# An antibody Fv on the strands and loops of a MoaD/ThiS family protein

The surface this antibody covered was a stretch of β-strands, largely hydrophobic, bordered by loops carrying polar and charged side chains. It belonged to a MoaD/ThiS family protein from Chitinophagaceae. All structures and outcomes here were computed from models of the interface, and none was measured.

Target sequence: MDITVLFFGQLAELADTNETVFQSVIDTDALKIQLQQKYPPFADAAYIIAVNKIVTDQNIPLFNGATVALLPPFSGG

Starting Fv: VH: EVQLVESGGGLVQPGGSLRLSCAASGYTKGISWTHWVRQAPGKGLEWVGYNNPNNGYTNYNEKFKGRFTISSDKSKNTAYLQMNSLRAEDTAVYYCSREIRWGGSAYWGQGTLVTVSS VL: DIQMTQSPSSLSASVGDRVTITCRASQAIYNMLAWYQQKPGKAPKLLIYSASTLWTGVPSRFSGSGSGTDFTLTISSLQPEDFATYYCQELISGLDTFGQGTKVEIK

A model of the two together, with the target as the first chain:
């Protein structure tokens, strides 16, 4: 079960990549935990989560093949 | 390089149905979505909906929900737009497009004309 | 639903002019905006994605700016081949709404 995460703006610099894949991620709360484990600077970074083109501020389930975008809060970087 | 070719357009009476096809050739690395976009004569672009062929996720412009269905066949690298209960205002050129990595539609077909007229 | 409003609806300009087209979203779309060029009888072409990033092969006279709700497409020195209609599109509402278009005519 794969979830693709896309990093936008300065978040791509923070992650040193434009995208990555996570496995066995059941929801967005679990994604946040795995994100900071794989990329420690994300423990202190501000970001917006969007799943399949819809911004969410709640914990939602993630299904196989979901695309997640991490966006800077100010969008312009 | 991705090349997209729409087909299935034509003349149909009001109340009729048509199925449009979008055959893709070539390969894009990473995440991509297939969109359907239409343009009535002399008018702007109108988003119809999209489909993610890898997981089947689909979303529609509310205007068309219930009448139009988007699907895909991965084995043929082809997306479909099934249009039912067609009306005169559905007359348009229908494009398929491929969006790459959430960055907008980088690849477009040439369009297929649908004319709904008595 | 997000509404995308372009300004102006049309404009006329001379070769060499700096042309500015604006796009306003009814709510925040961050930097999730694309710009397209469409010539009569042809499919649209992607110019700019993520508000400011040029797509491959797009001339450097095109640039995009803005974030949040207010976005601008600029052509720094208009060329004869830039006669076209320009569209913005938001990519974050799940509905991928287009603006109504801005027609650029060359004098």
């Amino acid at each position: 079960m794969d979830i693709t995460v896309l990093f936008f703006g300065q978040l791509a610099e923070l992650a040193d990549t434009n995208e990555t894949v996570f496995q066995s991620v059941i929801d967005t709360d679990a994604l946040k935990i795995q994100l900071q484990q794989k990329y420690p600077p994300f423990a202190d970074a501000a970001y917006i989560i969007a799943v399949n083109k819809i911004v969410t501020d709640q914990n939602i389930p993630l299904f196989n093949g979901a695309t997640v975008a991490l966006l800077p809060p100010f969008s312009g970087g | 390089e991705v090349q997209l070719v729409e087909s299935g357009g034509g003349l149909v009476q009001p109340g009729g149905s048509l199925r449009l096809s979008c055959a893709a050739s070539g390969y894009t690395k990473g995440i991509s979505w297939t969109h359907w976009v239409r343009q009535a004569p002399g008018k702007g672009l109108e988003w119809v909906g999209y489909n993610n062929p890898n997981n089947g996720y689909t979303n529609y412009n509310e205007k068309f929900k219930g009448r139009f269905t988007i699907s895909s066949d991965k084995s043929k690298n082809t997306a479909y737009l099934q249009m039912n209960s067609l009306r005169a205002e559905d007359t348009a050129v229908y494009y398929c497009s491929r969006e790459i990595r959430w960055g907008g539609s980088a690849y477009w077909g040439q369009g297929t004309l649908v004319t709904v007229s008595s | 639903d997000i509404q995308m409003t372009q300004s102006p609806s049309s404009l006329s300009a001379s070769v060499g002019d700096r042309v500015t087209i604006t796009c306003r979203a009814s709510q925040a779309i961050y930097n999730m905006l694309a710009w397209y060029q469409q010539k009569p009888g042809k499919a649209p072409k992607l110019l700019i994605y993520s508000a400011s990033t040029l797509w491959t092969g797009v001339p450097s006279r095109f640039s995009g700016s803005g974030s949040g709700t207010d976005f601008t497409l600029t052509i720094s020195s208009l060329q004869p081949e830039d006669f076209a209609t320009y569209y913005c599109q938001e990519l974050i509402s799940g509905l991928d709404t287009f603006g109504q278009g801005t027609k650029v005519e060359i004098k």

Numbering runs sequentially along each chain, without an antibody scheme. Binder residues carry VH or VL, and unprefixed residues belong to the target.

At the start, VH W102 lay across the strand residues L6, F8, A50 and A69. VH E99 and VL D96 formed salt bridges with K53, and VH R101 formed one with E19. CDR-H2 met the loops at N52 and G65, while the light chain covered the area around L71. Each candidate was built on the best design so far, the incumbent, and compared with it.

## The light chain around L71

Relative to the starting design, VL M32->D with VL I92->D made a poorer predicted binder. The methionine had rested on F8 and L71, and the isoleucine on V55 and L71. The candidate had no reliable pose, but burying carboxylates against such greasy side chains would plausibly be costly.

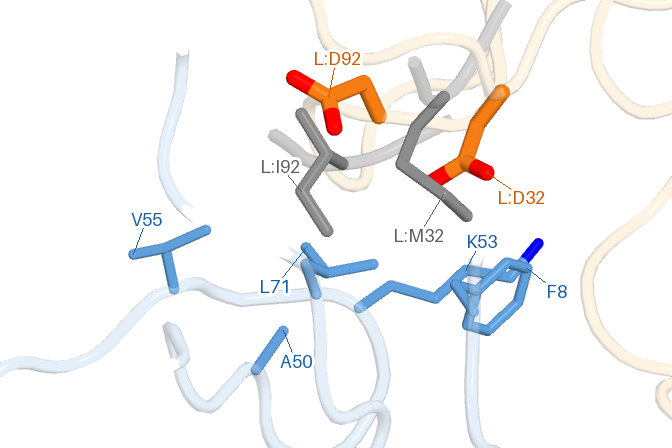
VL M32->D and VL I92->D near target F8, V55 and L71, with old side chains gray, new ones orange and target residues blue. In every panel, a dashed line is a polar contact in that particular model; the description keeps to bonds found in a majority of the models.

The candidate with VL L91->I and VL I92->Y showed a large loss of predicted affinity. VL L91 had only grazed K53, whereas VL I92 had sat against V55 and L71. Tyrosine may have been too bulky there, though without a trustworthy pose neither mutation could be singled out.

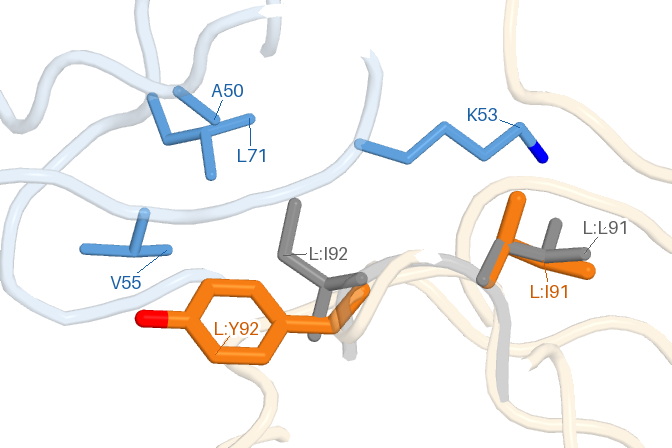
VL L91->I and VL I92->Y laid onto the incumbent's pose, beside target A50, K53, V55 and L71.

## The rim of the interface

Honestly, VH N55->F with VH R101->I looked like a big step backward in the predictions. The asparagine had hydrogen-bonded to the backbone of G65, and the arginine had paired with E19. Neither hydrophobic replacement could offer those polar interactions, and the model found no convincing placement for the Fv.

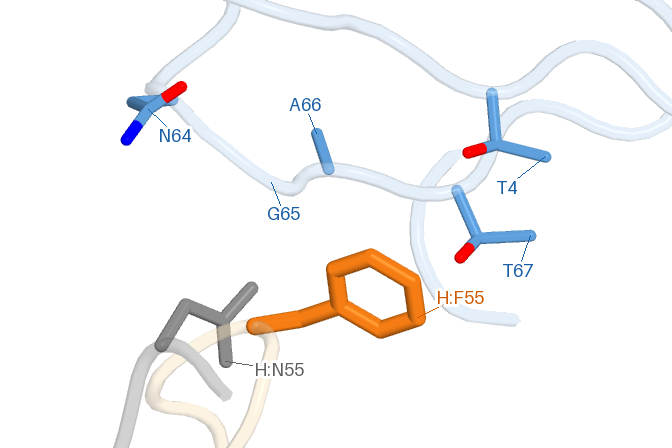
VH N55->F beside target N64, G65, A66 and T67.

For VL Y30->L, predicted affinity declined from the incumbent's. The tyrosine in CDR-L1 had lain against I48, L71 and S75. Leucine might have covered that patch less well, but the mutant's pose was too uncertain to tell.

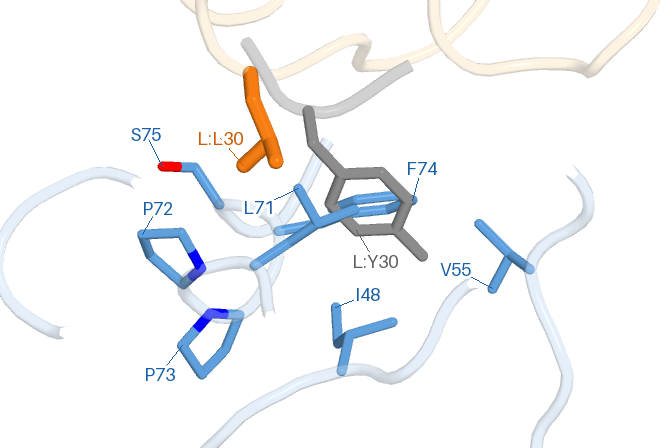
VL Y30->L near target I48, L71, F74 and S75.

Combining VH G30->S, VH R101->Q and VL M32->Q probably gave a worse binder, according to the model. VH G30 had made no lasting contact. The glutamines removed the charge facing E19 and put a polar amide where methionine had met F8 and L71. No dependable structure emerged to separate these effects.

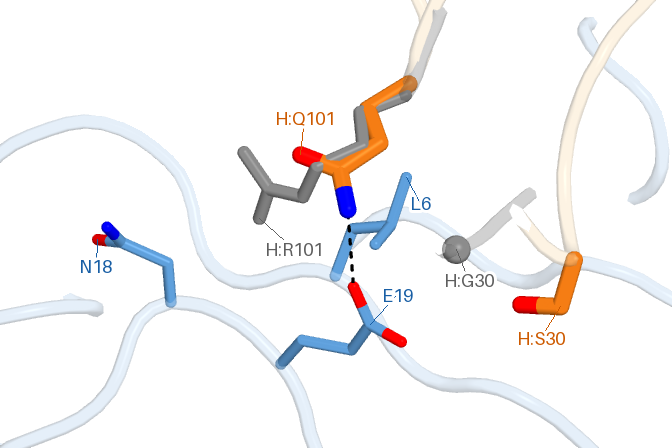
VH G30->S and VH R101->Q near target L6, N18 and E19.

## CDR-H2 and the N52 loop

With VH N55->D, predicted binding rose sharply, and this candidate became the incumbent. Where the asparagine had bonded to the G65 backbone, the aspartate hydrogen-bonded to target N52 and nestled against G65 and A66. Its neighbours joined in: VH W33 gained a hydrogen bond to target N52, and VH N52 bonded to both that residue and the G65 backbone. Meanwhile, VH W102 gave up its contacts with L6, N52 and T67.

A carboxylate is a good acceptor for an asparagine's amide hydrogens, so this small change seems to have organized a whole network around target N52.

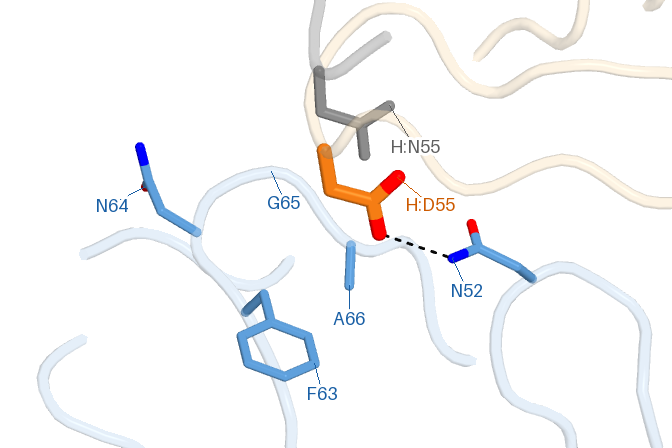
VH N55->D among target N52, N64, G65 and A66.

Against the new incumbent, VH N52->T with VL G94->I made a much poorer predicted binder. Threonine kept neither the bond to target N52 nor the one to G65, perhaps for lack of reach. VH W33 also lost its hydrogen bond, and VH W102 recovered its earlier contacts. The isoleucine did settle against I54, which the glycine had only skimmed, but the pair as a whole disrupted the network.

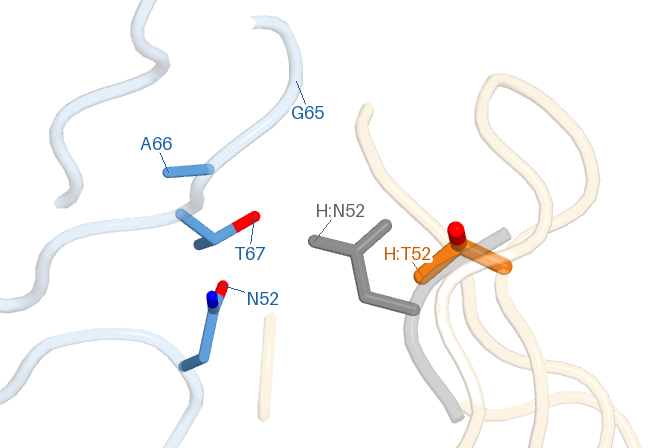
VH N52->T beside target N52, G65, A66 and T67.

## CDR-L1 beside F74

The VL Y30->M candidate came out roughly at parity in predicted affinity and was not kept. In the incumbent, the tyrosine now leaned on F74, and methionine did the same. That contact apparently did not require an aromatic ring.

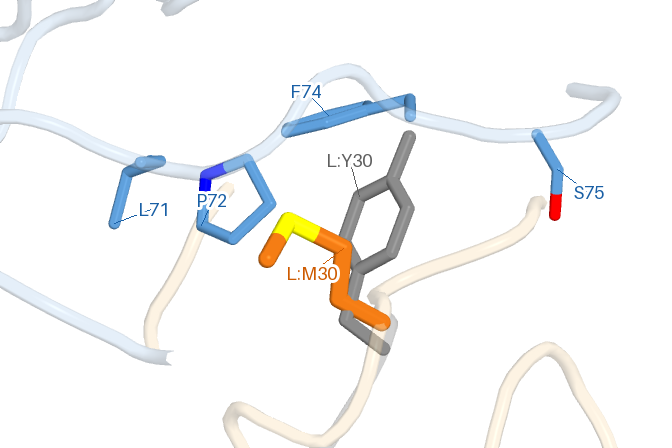
VL Y30->M near target L71, P72, F74 and S75.

## Around N52 and K53

The triple mutant VH I31->G, VH D55->N and VH R101->N looked like a major setback in the model. Glycine abandoned the isoleucine's contacts with T4, L6 and T67. The asparagine at VH 55 returned to the G65 backbone, and VH W33 again lost its bond to target N52. VH N101 touched L6 and hydrogen-bonded to E19, replacing a salt bridge and a bond to the N18 backbone. Undoing the aspartate was a likely contributor, given its effect alone.

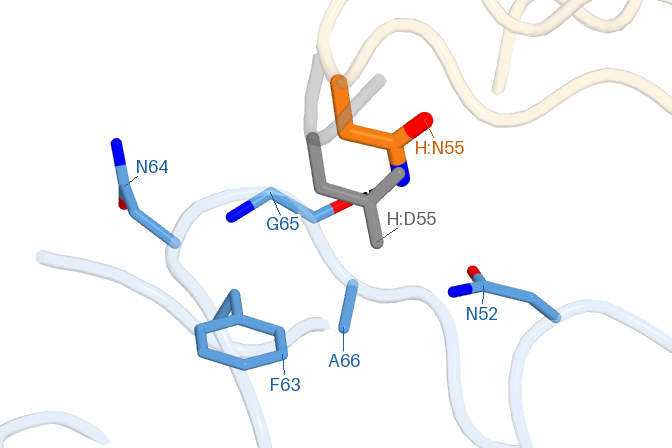
VH D55->N among target N52, N64, G65 and A66.

With VH W33->Y, VH Y57->S and VH E99->Q, computed affinity fell far below the incumbent's. The tryptophan had bonded to target N52 and pressed against K53 and T67, the tyrosine had covered N52 and I54, and the glutamate had paired with K53. Altering shape and charge together around this loop may have been too much, and no credible pose was found.

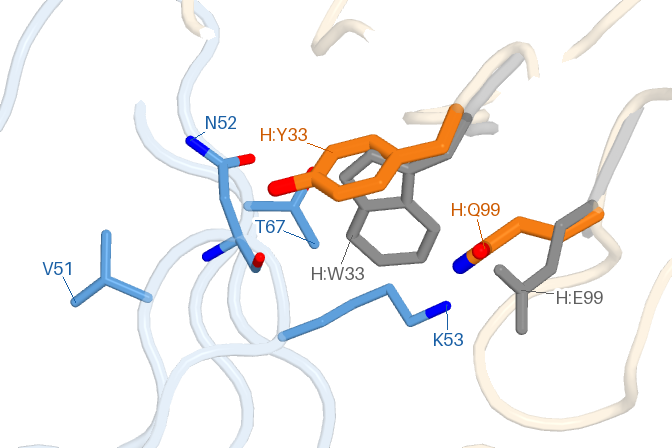
VH W33->Y and VH E99->Q laid onto the incumbent's pose, near target N52, K53 and T67.

On its own, VL G94->Y probably made a much worse binder, by the model's estimate. Like the glycine, the tyrosine hardly met K53 and I54. Elsewhere, however, VH W33 lost its bond to target N52, VH Y57 left I54 and VH E99 stopped lying against K53, despite new contacts with L6, F8 and I48. A large side chain in this part of CDR-L3 may have shifted how the Fv sat.

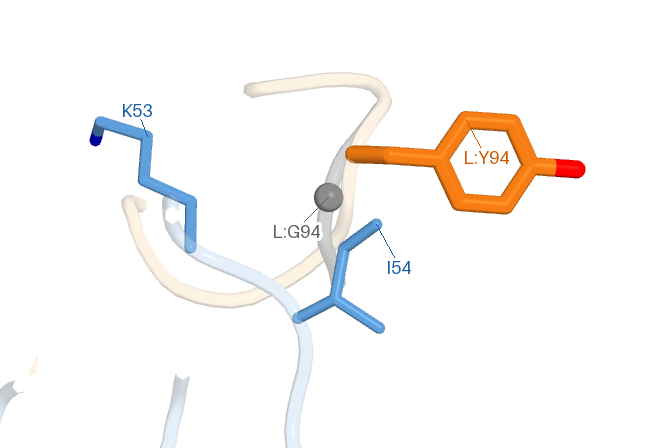
VL G94->Y beside target K53 and I54.

Given VH W33->G, predicted binding dropped steeply. The indole had supplied both a hydrogen-bond donor for target N52 and a broad face for K53 and T67. Glycine offered neither, and the Fv no longer docked convincingly. This single mutation marked the tryptophan as a likely anchor.

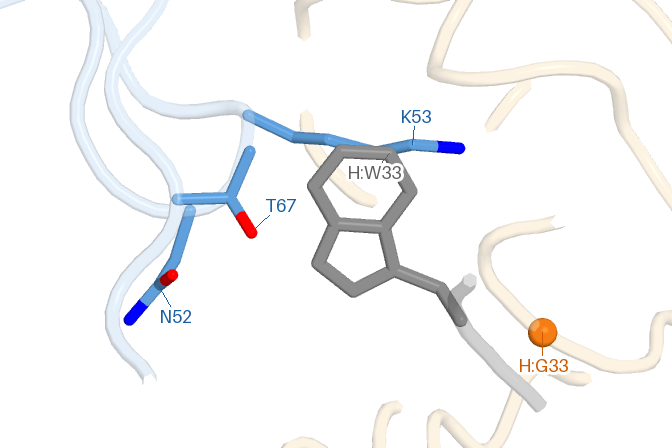
VH W33->G facing target N52, K53 and T67.

## The heavy chain over the strands

Compared with the incumbent, VH Y50->D with VH W102->Y made a far weaker predicted binder. The aspartate gained a salt bridge with K53 but gave up the tyrosine's bond to the backbone of target N52. VH Y102 kept F8, K53 and A69, added L6 and backbone bonds to K53 and T67, and lost A50 and L71. Once more, VH W33 lost its hydrogen bond. The new polar contacts apparently could not replace the original aromatic fit.

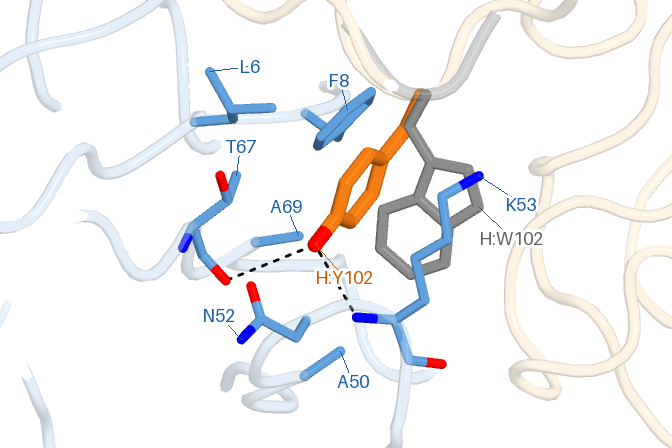
VH W102->Y over target L6, F8, A50, K53, T67 and A69.

The candidate with VH I31->V and VH Y57->F delivered a gain in predicted affinity and became the incumbent. Valine still touched T4, L6 and T67, and phenylalanine still covered N52 and I54. Each mutation trimmed a side chain while preserving its partners, so the contacts did not explain the gain.

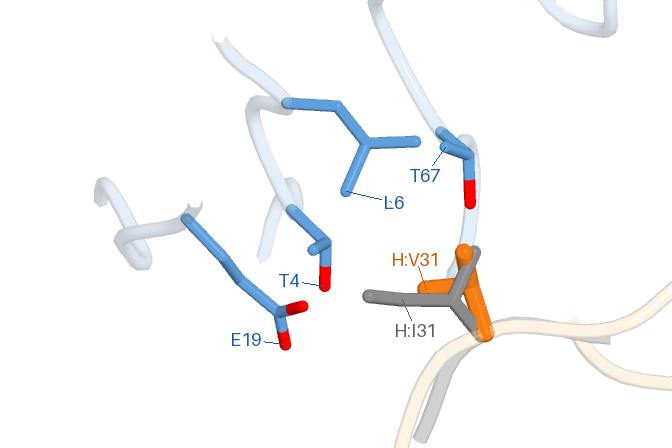
VH I31->V near target T4, L6, E19 and T67.

In the predictions, VH S32->Y, VH R101->N and VL Y30->M together looked like an improvement, and all were carried forward. Neither residue at VH 32 held a stable contact. The asparagine only brushed L6, F8 and E19, giving up the arginine's salt bridge and its bond to the N18 backbone. The methionine kept F74 but lost P72. Nothing in those contacts accounted for the result, though it showed that the E19 salt bridge was dispensable in this combination.

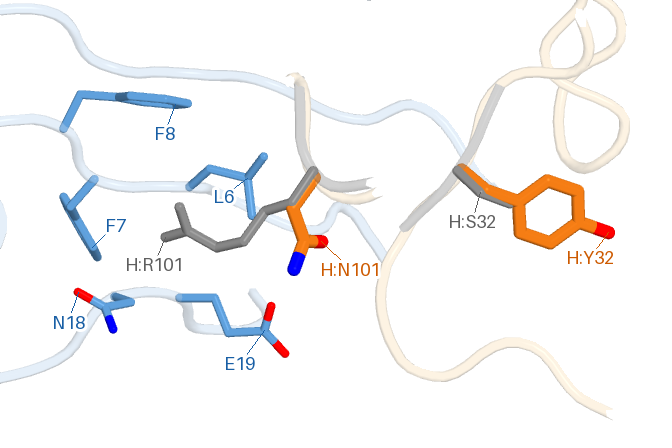
VH R101->N and VH S32->Y near target L6, F8, N18 and E19.

## CDR-H3 and the neighbouring light-chain loops

For VH E99->G, VH N101->R and VL L91->N, predicted affinity declined heavily from the incumbent's. No reliable pose remained. Arginine at VH 101 had served in earlier incumbents, and VL L91 had scarcely reached K53, so the lost salt bridge between VH E99 and K53 was the natural suspect. It was never tested alone.

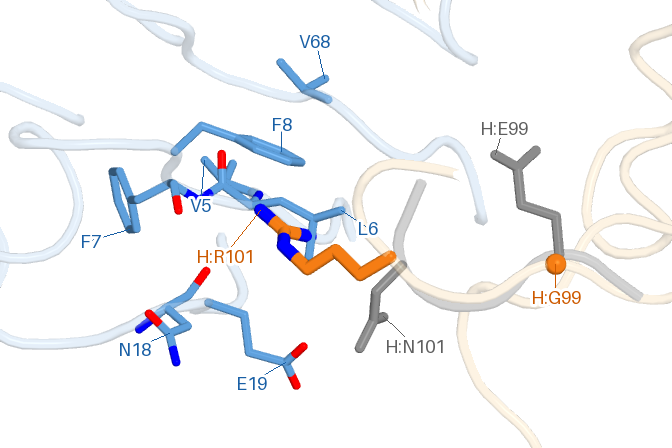
VH E99->G and VH N101->R laid onto the incumbent's pose, near target L6, F8, N18 and E19.

The combination of VL M30->I, VL M32->F and VL L91->Y was probably neutral for predicted binding, and the incumbent stayed. Isoleucine kept the contact with F74, phenylalanine added L71 to the methionine's F8, and tyrosine remained as marginal to K53 as leucine had been. This flank seemed to accept several hydrophobic shapes without rewarding extra contact.

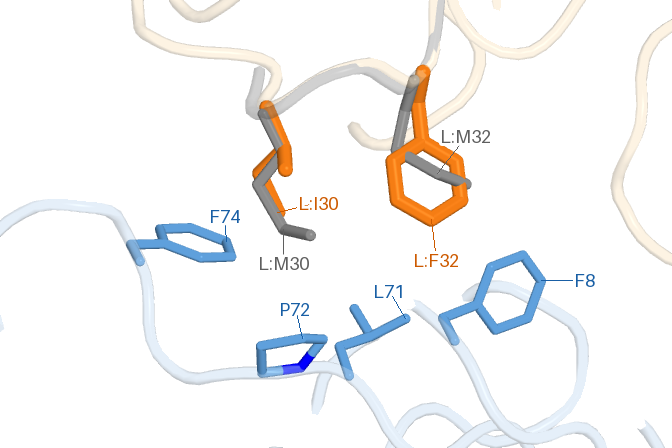
VL M30->I and VL M32->F beside target F8, L71, P72 and F74.

## What this target wants

The best design carried VH I31->V, VH S32->Y, VH N55->D, VH Y57->F, VH R101->N and VL Y30->M. It had a confidently modelled interface and was predicted to bind far better than the start.

Final Fv: VH: EVQLVESGGGLVQPGGSLRLSCAASGYTKGVYWTHWVRQAPGKGLEWVGYNNPNDGFTNYNEKFKGRFTISSDKSKNTAYLQMNSLRAEDTAVYYCSREINWGGSAYWGQGTLVTVSS VL: DIQMTQSPSSLSASVGDRVTITCRASQAIMNMLAWYQQKPGKAPKLLIYSASTLWTGVPSRFSGSGSGTDFTLTISSLQPEDFATYYCQELISGLDTFGQGTKVEIK

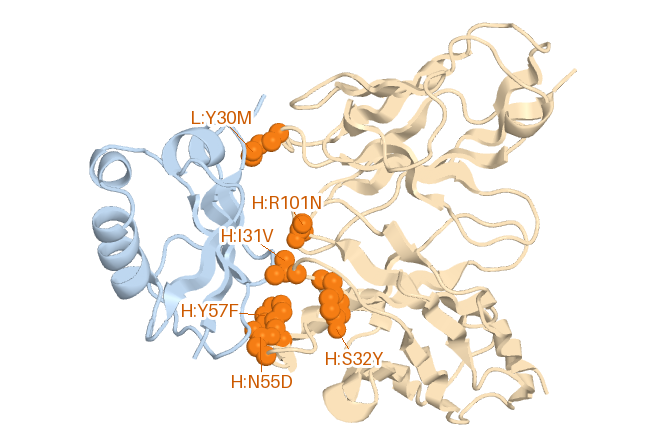
The final complex, with the target pale blue, the binder pale orange and side chains that differ from the start as orange spheres.

The predictions favored, above all, a hydrogen-bond network around target N52, with aspartate at VH 55, tryptophan at VH 33, asparagine at VH 52 and tyrosine at VH 50. The first two had support from single mutations, the others only from combinations. Next door, K53 was met by acidic side chains at VH 99 and VL 96.

Over the strands, the models favored tryptophan at VH 102 and a compact hydrophobic residue at VH 31. Phenylalanine suited VH 57 beside I54, and nonpolar side chains suited VL 32 and VL 92. VL 30 accepted tyrosine or methionine against F74, although leucine fared worse in the starting design.

The predictions argued against bulk at VL 94, removing the VH W33 ring, and combinations that put polar groups against F8 and L71 or took away the charge of VH E99. They did not require a salt bridge to E19, and they did not reward new contacts gained at the expense of the network around target N52.